User: An arginine near the N-terminus of the major tail tube protein from Hyphomicrobiales meets a 69-residue minibinder through both a backbone hydrogen bond and a salt bridge.

The target is: MARLPRLLKHFNLYIDGEDYAGRADALTPPALAFTMEDHRAGGMDGVARLEMGMEAMTMTFIISDATPALIALMGRASVPLVARGSVQAQGMARAEPVVINTRGFFSGIEFGEWRGANKSVQTLTAELEYFRYRQADVEYCEIDVINMIRKFGGVDQLADHRANIGL

The starting binder is: SNEPEPFKFYLMMALLKDKDGNESYAFIAWDTPAEEPSLTVKELEEVVAKELGKEVKIEGVMEFPITIQ

Here is the predicted structure of the unmutated complex.
């Protein structure tokens, strides 16, 4: 049964442990895409289509007044970013906490200095190695490219592959 | 039912525009029954716009399966 769409009313952003409260305007989640490869068993007995992992997860986010410390993060690997917020369906009294944990490589920053605006707006791009979404303390998704974890609704889709290769 | 049910979960970023022309970004979470076909971006924009009473342009969407109790 479908629930109503829930709007994230507010969120605080923490990048490399620094609080960017009130400075984060938007966060665009990555699209999910899987890399598939054909594998041919020895002896030409057949071809299996195997899922080899995810394509790069690219996330963008919009922040006001980028600091020198934030700009200095460009090009660094494994930078942690945490977004904490609250989602609520319009007209509903109850809100639920949301936590998004990511880690990745900050690959780009686009500066915006447009006329009529008092605030500088920057769009930052991160190539993620880790993404986790939790709502009301329930994990909806956890993806860890480095540790070969891909869980949706608590079901780890890569557990058999890890076991098969000794991990 | 009493058992966990599967859903499709959509995590979206959208630009909203109210009737006064004010724009804001919104991060939107929505789950639909797993047996329903995946919604297109246009369909998501229509549903969210109707619910919020605002114009909606989706800038990105992440879709994955979940189980909710």
């Amino acid at each position: 049964m479908a629930r109503l769409p829930r709007l994230l009313k507010h969120f605080n952003l923490y990048i490399d442990g620094e609080d960017y409260a009130g400075r984060a305007d938007a966060l665009t989640p990555p699209a999910l895409a899987f890399t598939m490869e054909d594998h041919r068993a020895g002896g030409m007995d057949g071809v299996a289509r195997l899922e080899m992992g995810m394509e790069a997860m690219t996330m963008t986010f919009i922040i006001s007044d980028a600091t020198p410390a934030l700009i200095a993060l460009m090009g660094r690997a494994s930078v942690p970013l945490v977004a904490r917020g609250s989602v609520q369906a319009q007209g509903m009294a109850r809100a639920e906490p949301v936590v998004i944990n990511t880690r990745g490589f900050f690959s780009g920053i686009e500066f915006g200095e447009w006329r009529g605006a008092n605030k500088s707006v920057q769009t930052l791009t991160a190539e993620l190695e880790y993404f986790r979404y939790r709502q009301a303390d329930v994990e909806y998704c956890e993806i860890d490219v480095i540790n070969m974890i891909r869980k949706f609704g608590g079901v780890d889709q890569l557990a058999d592959h890890r076991a098969n290769i000794g991990l | 039912s009493n058992e966990p049910e599967p859903f499709k979960f959509y995590l979206m970023m959208a630009l909203l525009k109210d009737k006064d022309g004010n724009e804001s970004y919104a991060f939107i979470a929505w789950d639909t029954p797993a047996e329903e076909p995946s919604l297109t971006v246009k369909e998501l924009e229509e549903v969210v716009a109707k619910e919020l009473g605002k114009e909606v342009k989706i800038e990105g969407v992440m879709e994955f399966p979940i189980t909710i109790q």

How are swaps in this binder judged?

Advisor: Every structure and outcome here is inferred from computed predictions, and none is measured.

User: The binder's helical Glu51 only grazes target Leu4, Pro5 and Gln90. Does methionine in its place strengthen binding?

Advisor: Yes, it strengthens predicted binding, and this variant becomes the parent sequence. Met51 rests against target Pro5, while binder Pro33 loses target Ala2. Closer packing on the proline ring may account for the gain.

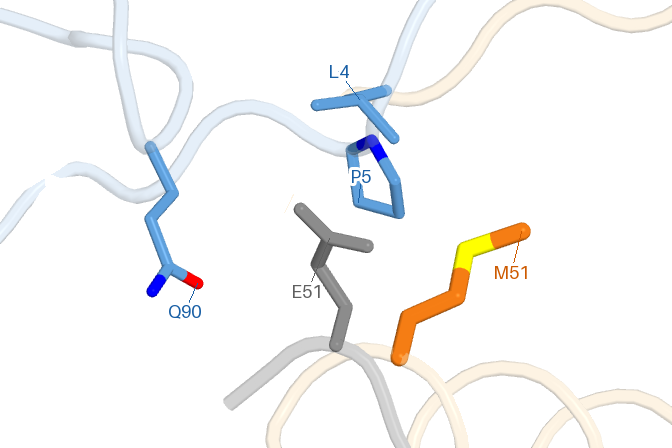
Methionine (orange) in place of Glu51 (gray), with target Leu4, Pro5 and Gln90 (blue). The close-ups each come from a single predicted structure, whose polar contacts are dashed; a bond that most other predictions lack is treated as absent in the text.

User: Trp30, on the binder's second strand, covers target Pro5 and hydrogen-bonds to the Arg3 backbone. Determine whether binding rises with leucine in its place.

Advisor: No, predicted binding falls. Leu30 keeps the Pro5 contact, and binder Ala29 and Met51 gain packing on target Arg6 and Leu4. The likely cost is the indole ring and its hydrogen bond.

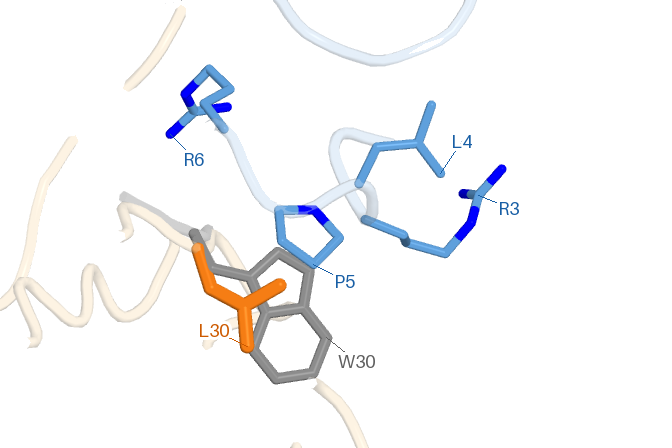
Leucine in place of Trp30, beside target Arg3, Leu4 and Pro5.

User: Pro65, on the binder's third strand, lies against target Phe152. Would you expect leucine in its place to destabilise the complex?

Advisor: Yes, the complex is likely much less stable, and no reliable arrangement emerges. Proline's rigid ring may shape this part of the strand in a way leucine cannot.

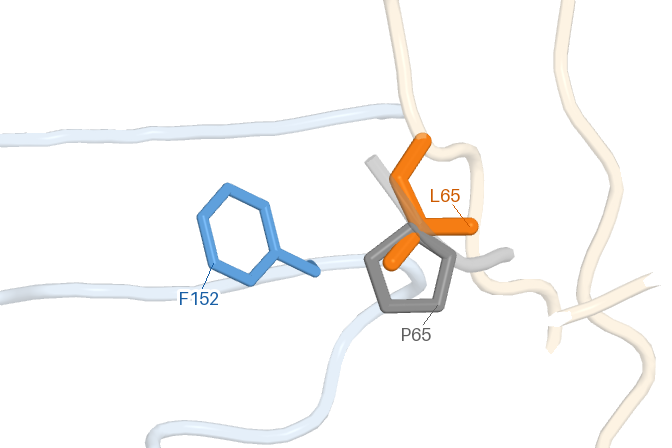
Leucine in place of Pro65, overlaid on the parent's pose near target Phe152.

User: Phe9, on the binder's first strand, touches target Tyr133 and Tyr140. Rate leucine in place of both Phe9 and Trp30: helps, hurts, or neutral?

Advisor: It hurts badly in the prediction, leaving the binder's position uncertain. The drop exceeds that of Leu30 alone, which suggests that Phe9's aromatic packing matters, at least in this pairing.

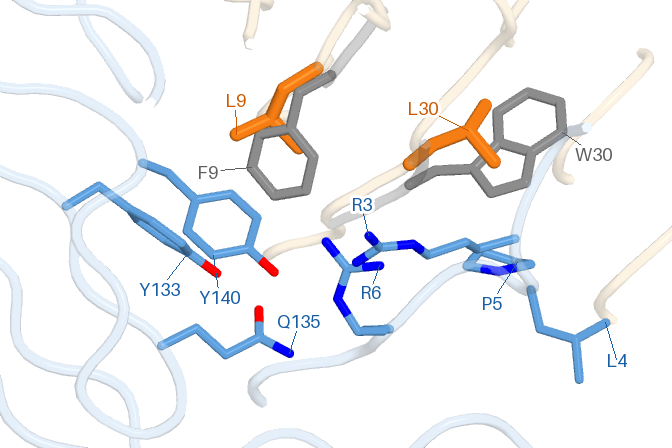
Leucines in place of Phe9 and Trp30, with target Arg3, Pro5, Tyr133 and Tyr140.

User: Asp31, on the binder's second strand, forms salt bridges with target Arg3 and Arg6. Does leucine in its place strengthen binding?

Advisor: No, predicted binding gets far weaker, with no dependable placement. Leucine cannot pair with either positive charge, which probably loosens the hold on the target's N-terminal segment.

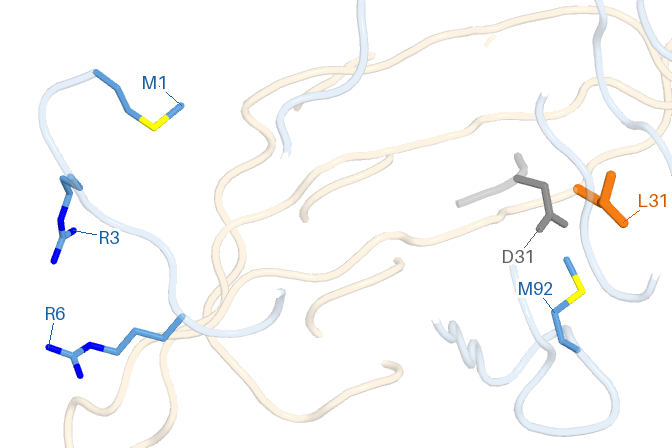
Leucine in place of Asp31, near target Arg3 and Arg6.

User: Leu11, on the binder's first strand, sits against target Pro29 and Tyr133. Determine whether binding rises with valine in its place.

Advisor: No, it falls in the model. Val11 touches the same residues, so the contacts alone do not explain it. The shorter side chain may fill the space less snugly.

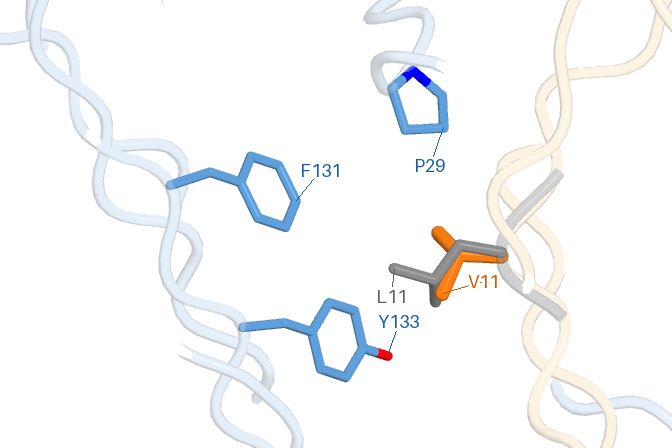
Valine in place of Leu11, with target Pro29, Phe131 and Tyr133.

User: Would you expect lysine in place of Trp30, the partner of target Arg3 and Pro5, to destabilise the complex?

Advisor: Yes, it is likely destabilised severely, and the binder cannot be placed with confidence. Lysine removes the broad ring and brings positive charge near the target's arginines, both plausible penalties.

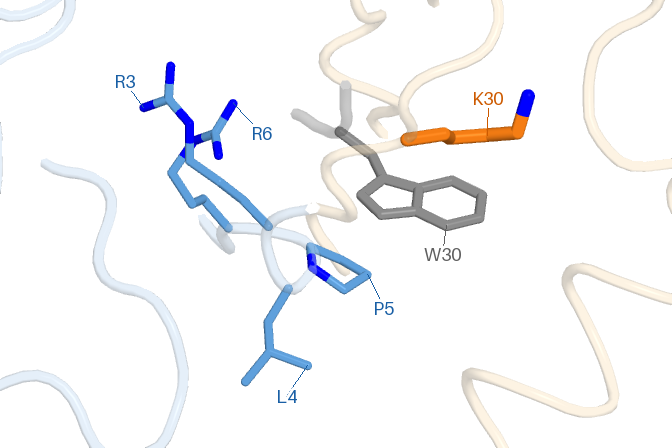
Lysine in place of Trp30, overlaid on the parent's pose near target Arg3, Pro5 and Arg6.

User: Binder Phe9 meets the two target tyrosines, while second-strand Ile28 just brushes target Pro5, Arg6 and Leu7. How do you rate tryptophan in place of both?

Advisor: It hurts greatly, by prediction, and yields no trustworthy pose. The larger rings may crowd the interface, but neither swap can be blamed separately.

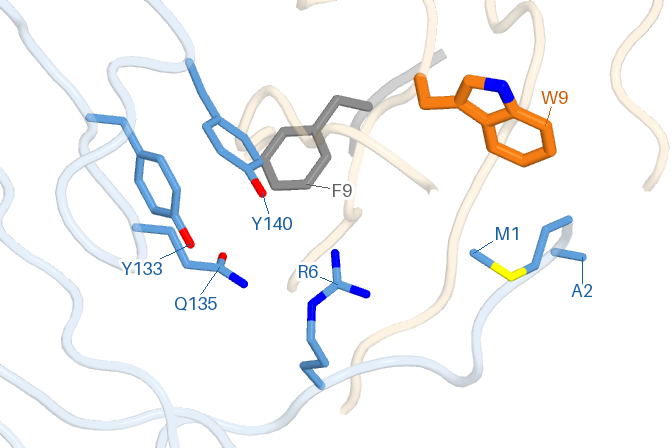
Tryptophan in place of Phe9, overlaid on the parent's pose near target Tyr133 and Tyr140.

User: Does glutamine in place of Leu11, which contacts target Pro29 and Tyr133, strengthen binding?

Advisor: No, modelled binding is far weaker and the docking is unresolved. A polar amide probably suits this hydrophobic patch even less than the undersized valine does.

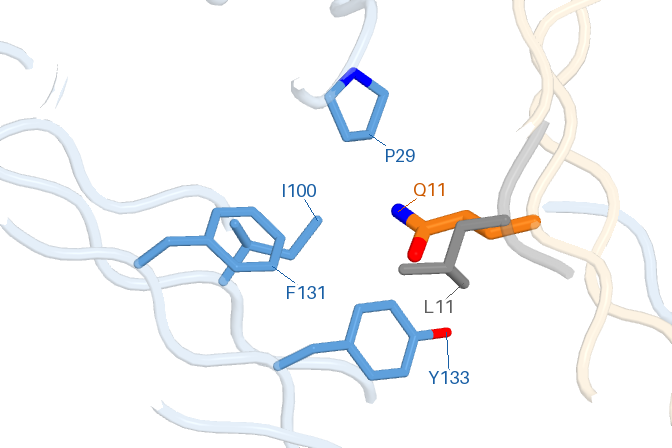
Glutamine in place of Leu11, among target Pro29, Ile100, Phe131 and Tyr133.

User: Phe27, on the binder's second strand, pairs backbones with target Leu8 and contacts Leu8, Pro29, Ile100 and Tyr133. Determine whether binding rises with asparagine in its place.

Advisor: Yes, predicted binding rises, and Asn27 joins Met51 in the parent sequence. It keeps the backbone pairing, nestles against target Leu8, Phe11, Ala26 and Leu27, and hydrogen-bonds to the Leu27 backbone. Binder Tyr25 loses target Ala26. The new bond plausibly outweighs the lost aromatic packing, since an amide can be buried favorably when it has a partner.

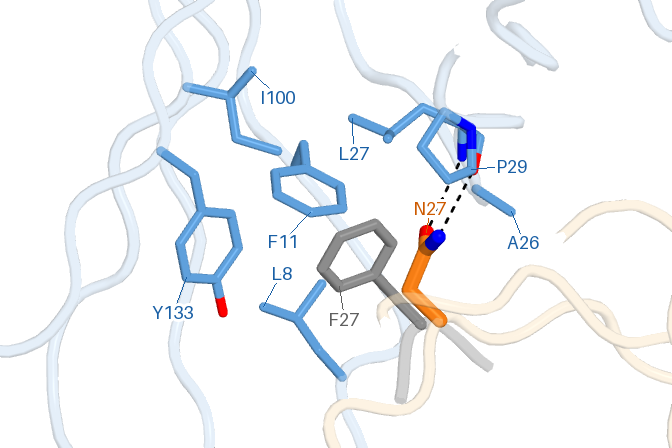
Asparagine in place of Phe27, with target Leu8, Phe11, Ala26 and Leu27.

User: Binder Trp30 now covers target Leu4 as well as Pro5, and third-strand Phe64 meets target Leu32, Tyr140, Cys141 and Phe152. Would you expect valine in place of Trp30, with lysine in place of Phe64, to destabilise the complex?

Advisor: Yes, a large loss of stability is expected, with no settled binding mode. Removing two aromatic rings probably strips packing from two patches, though their shares cannot be separated.

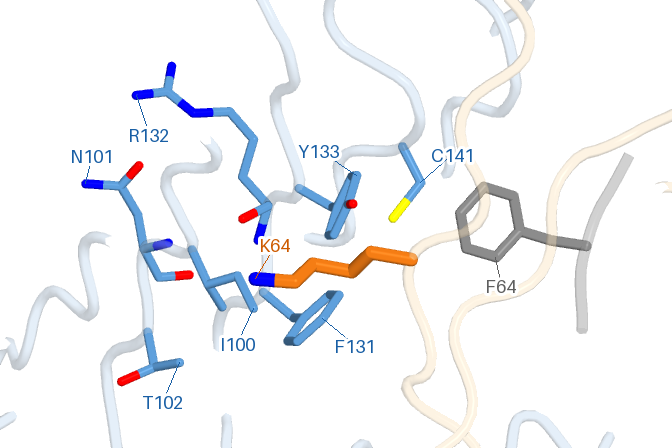
Lysine in place of Phe64, overlaid on the parent's pose with target Phe131, Tyr133 and Cys141.

User: Rate tryptophan in place of Asp31, which still bridges target Arg3 and Arg6.

Advisor: It hurts predicted binding sharply, and the new contacts are too uncertain to read. A large ring apparently cannot substitute for the negative charge.

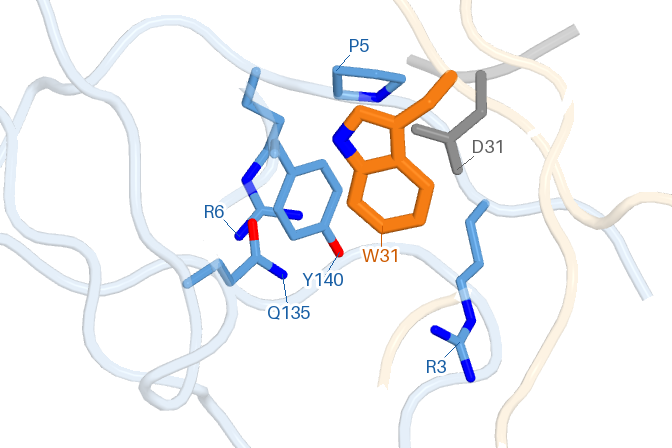
Tryptophan in place of Asp31, near target Arg3, Pro5 and Arg6.

User: Tyr25, on the binder's second strand, leans on target Ile62. Does glutamate in its place strengthen binding?

Advisor: No, computed binding gets weaker, despite added contacts from binder Ile28, Ala29 and Asp31. Glu25 only skims target Asp25, Ala26 and Ile62. Lost ring packing and repulsion from that aspartate are likely reasons.

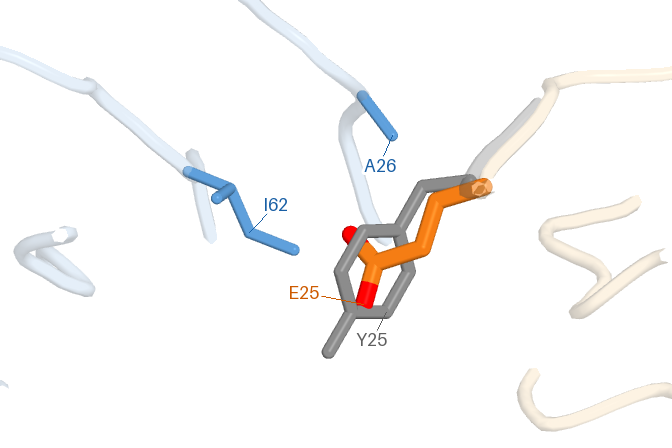
Glutamate in place of Tyr25, beside target Ala26 and Ile62.

User: With Asn27 now present, determine whether binding rises with leucine in place of Asp31, the partner of both target arginines.

Advisor: No, it again falls steeply in the prediction, with no clear pose. Asn27 does not seem to compensate for the missing salt bridges.

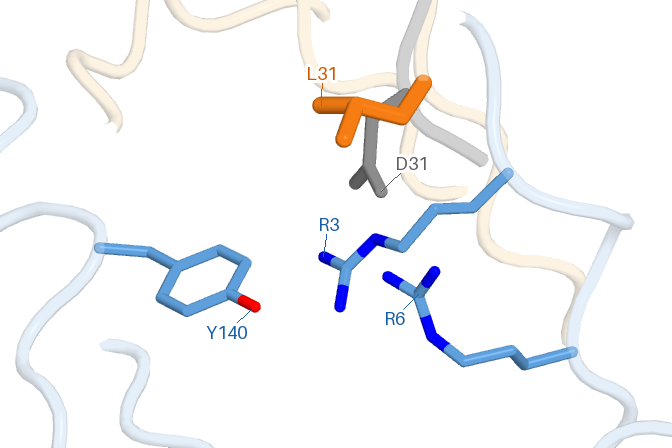
Leucine in place of Asp31, overlaid on the parent's pose near target Arg3 and Arg6.

User: Ser24, on the binder's second strand, has no lasting target contact, while Met51 touches target Leu4 and Pro5. Would you expect glutamate in place of both to destabilise the complex?

Advisor: No, the complex is likely stabilised, and both swaps enter the parent sequence. Glu24 lightly touches target Lys9, the restored Glu51 rests on Pro5, and binder Ile68 gains target Tyr140. Attraction to the target's positively charged N-terminal segment may help, but neither swap is isolated. Packing on Pro5 evidently does not require methionine.

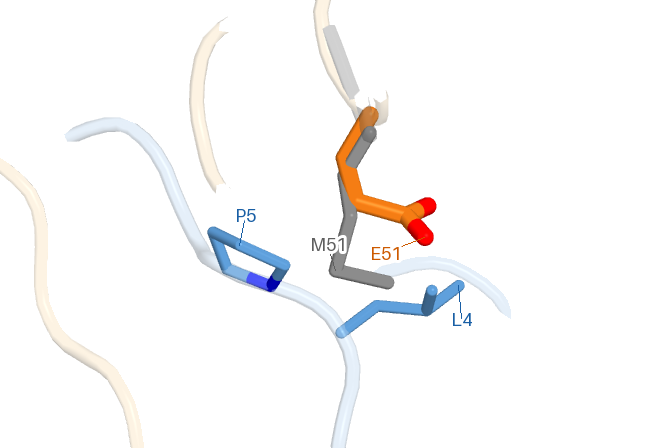
Glutamate in place of Met51, with target Leu4 and Pro5.

User: Binder Ile28 now sits on target Pro5, and Asp31 adds a backbone hydrogen bond with target Arg3 to its salt bridges. Rate valine in place of Ile28 together with leucine in place of Asp31.

Advisor: The pair hurts heavily in the model, which finds no convincing arrangement. Leu31 alone does similar damage in earlier variants, so it could explain this, and valine's effect is unknown.

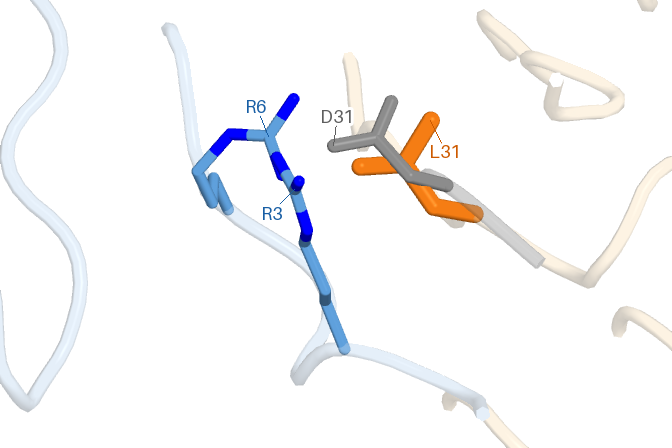
Leucine in place of Asp31, superimposed on the parent's pose beside target Arg3 and Arg6.

User: Which variant ranks highest overall?

Advisor: The one with Glu24 and Asn27, and Glu51 as at the start, whose predicted binding is far better than the starting binder's: SNEPEPFKFYLMMALLKDKDGNEEYANIAWDTPAEEPSLTVKELEEVVAKELGKEVKIEGVMEFPITIQ

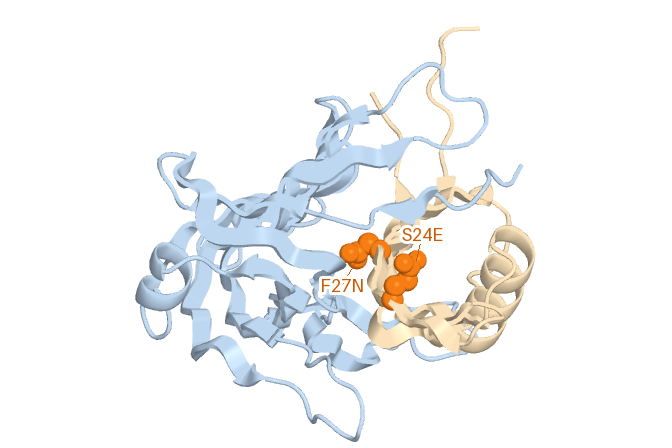
The final complex, with the target pale blue, the binder pale orange and side chains that differ from the start as orange spheres.

User: What does this target want from a binder?

Advisor: The predictions favor a strand whose backbone pairs with target Arg3, Arg6 and Leu8. Along it, they favor aspartate at binder position 31 for the two arginines, tryptophan at 30 over target Leu4 and Pro5, asparagine at 27 to reach the target's Leu27 backbone, and tyrosine at 25 against target Ile62. Glutamates at 24 and 51 are favored as a pair.

Beside that strand, they favor hydrophobic packing, with binder Leu11 on target Pro29 and Tyr133, and they favor keeping binder Pro65. Binder Phe9 and Phe64 appear to suit the aromatic patch around target Tyr140, though that evidence comes only from double swaps. The predictions disfavor removing the charge at 31, trading the ring at 30 for an aliphatic or positive side chain, making 11 shorter or polar, and placing an acid at 25.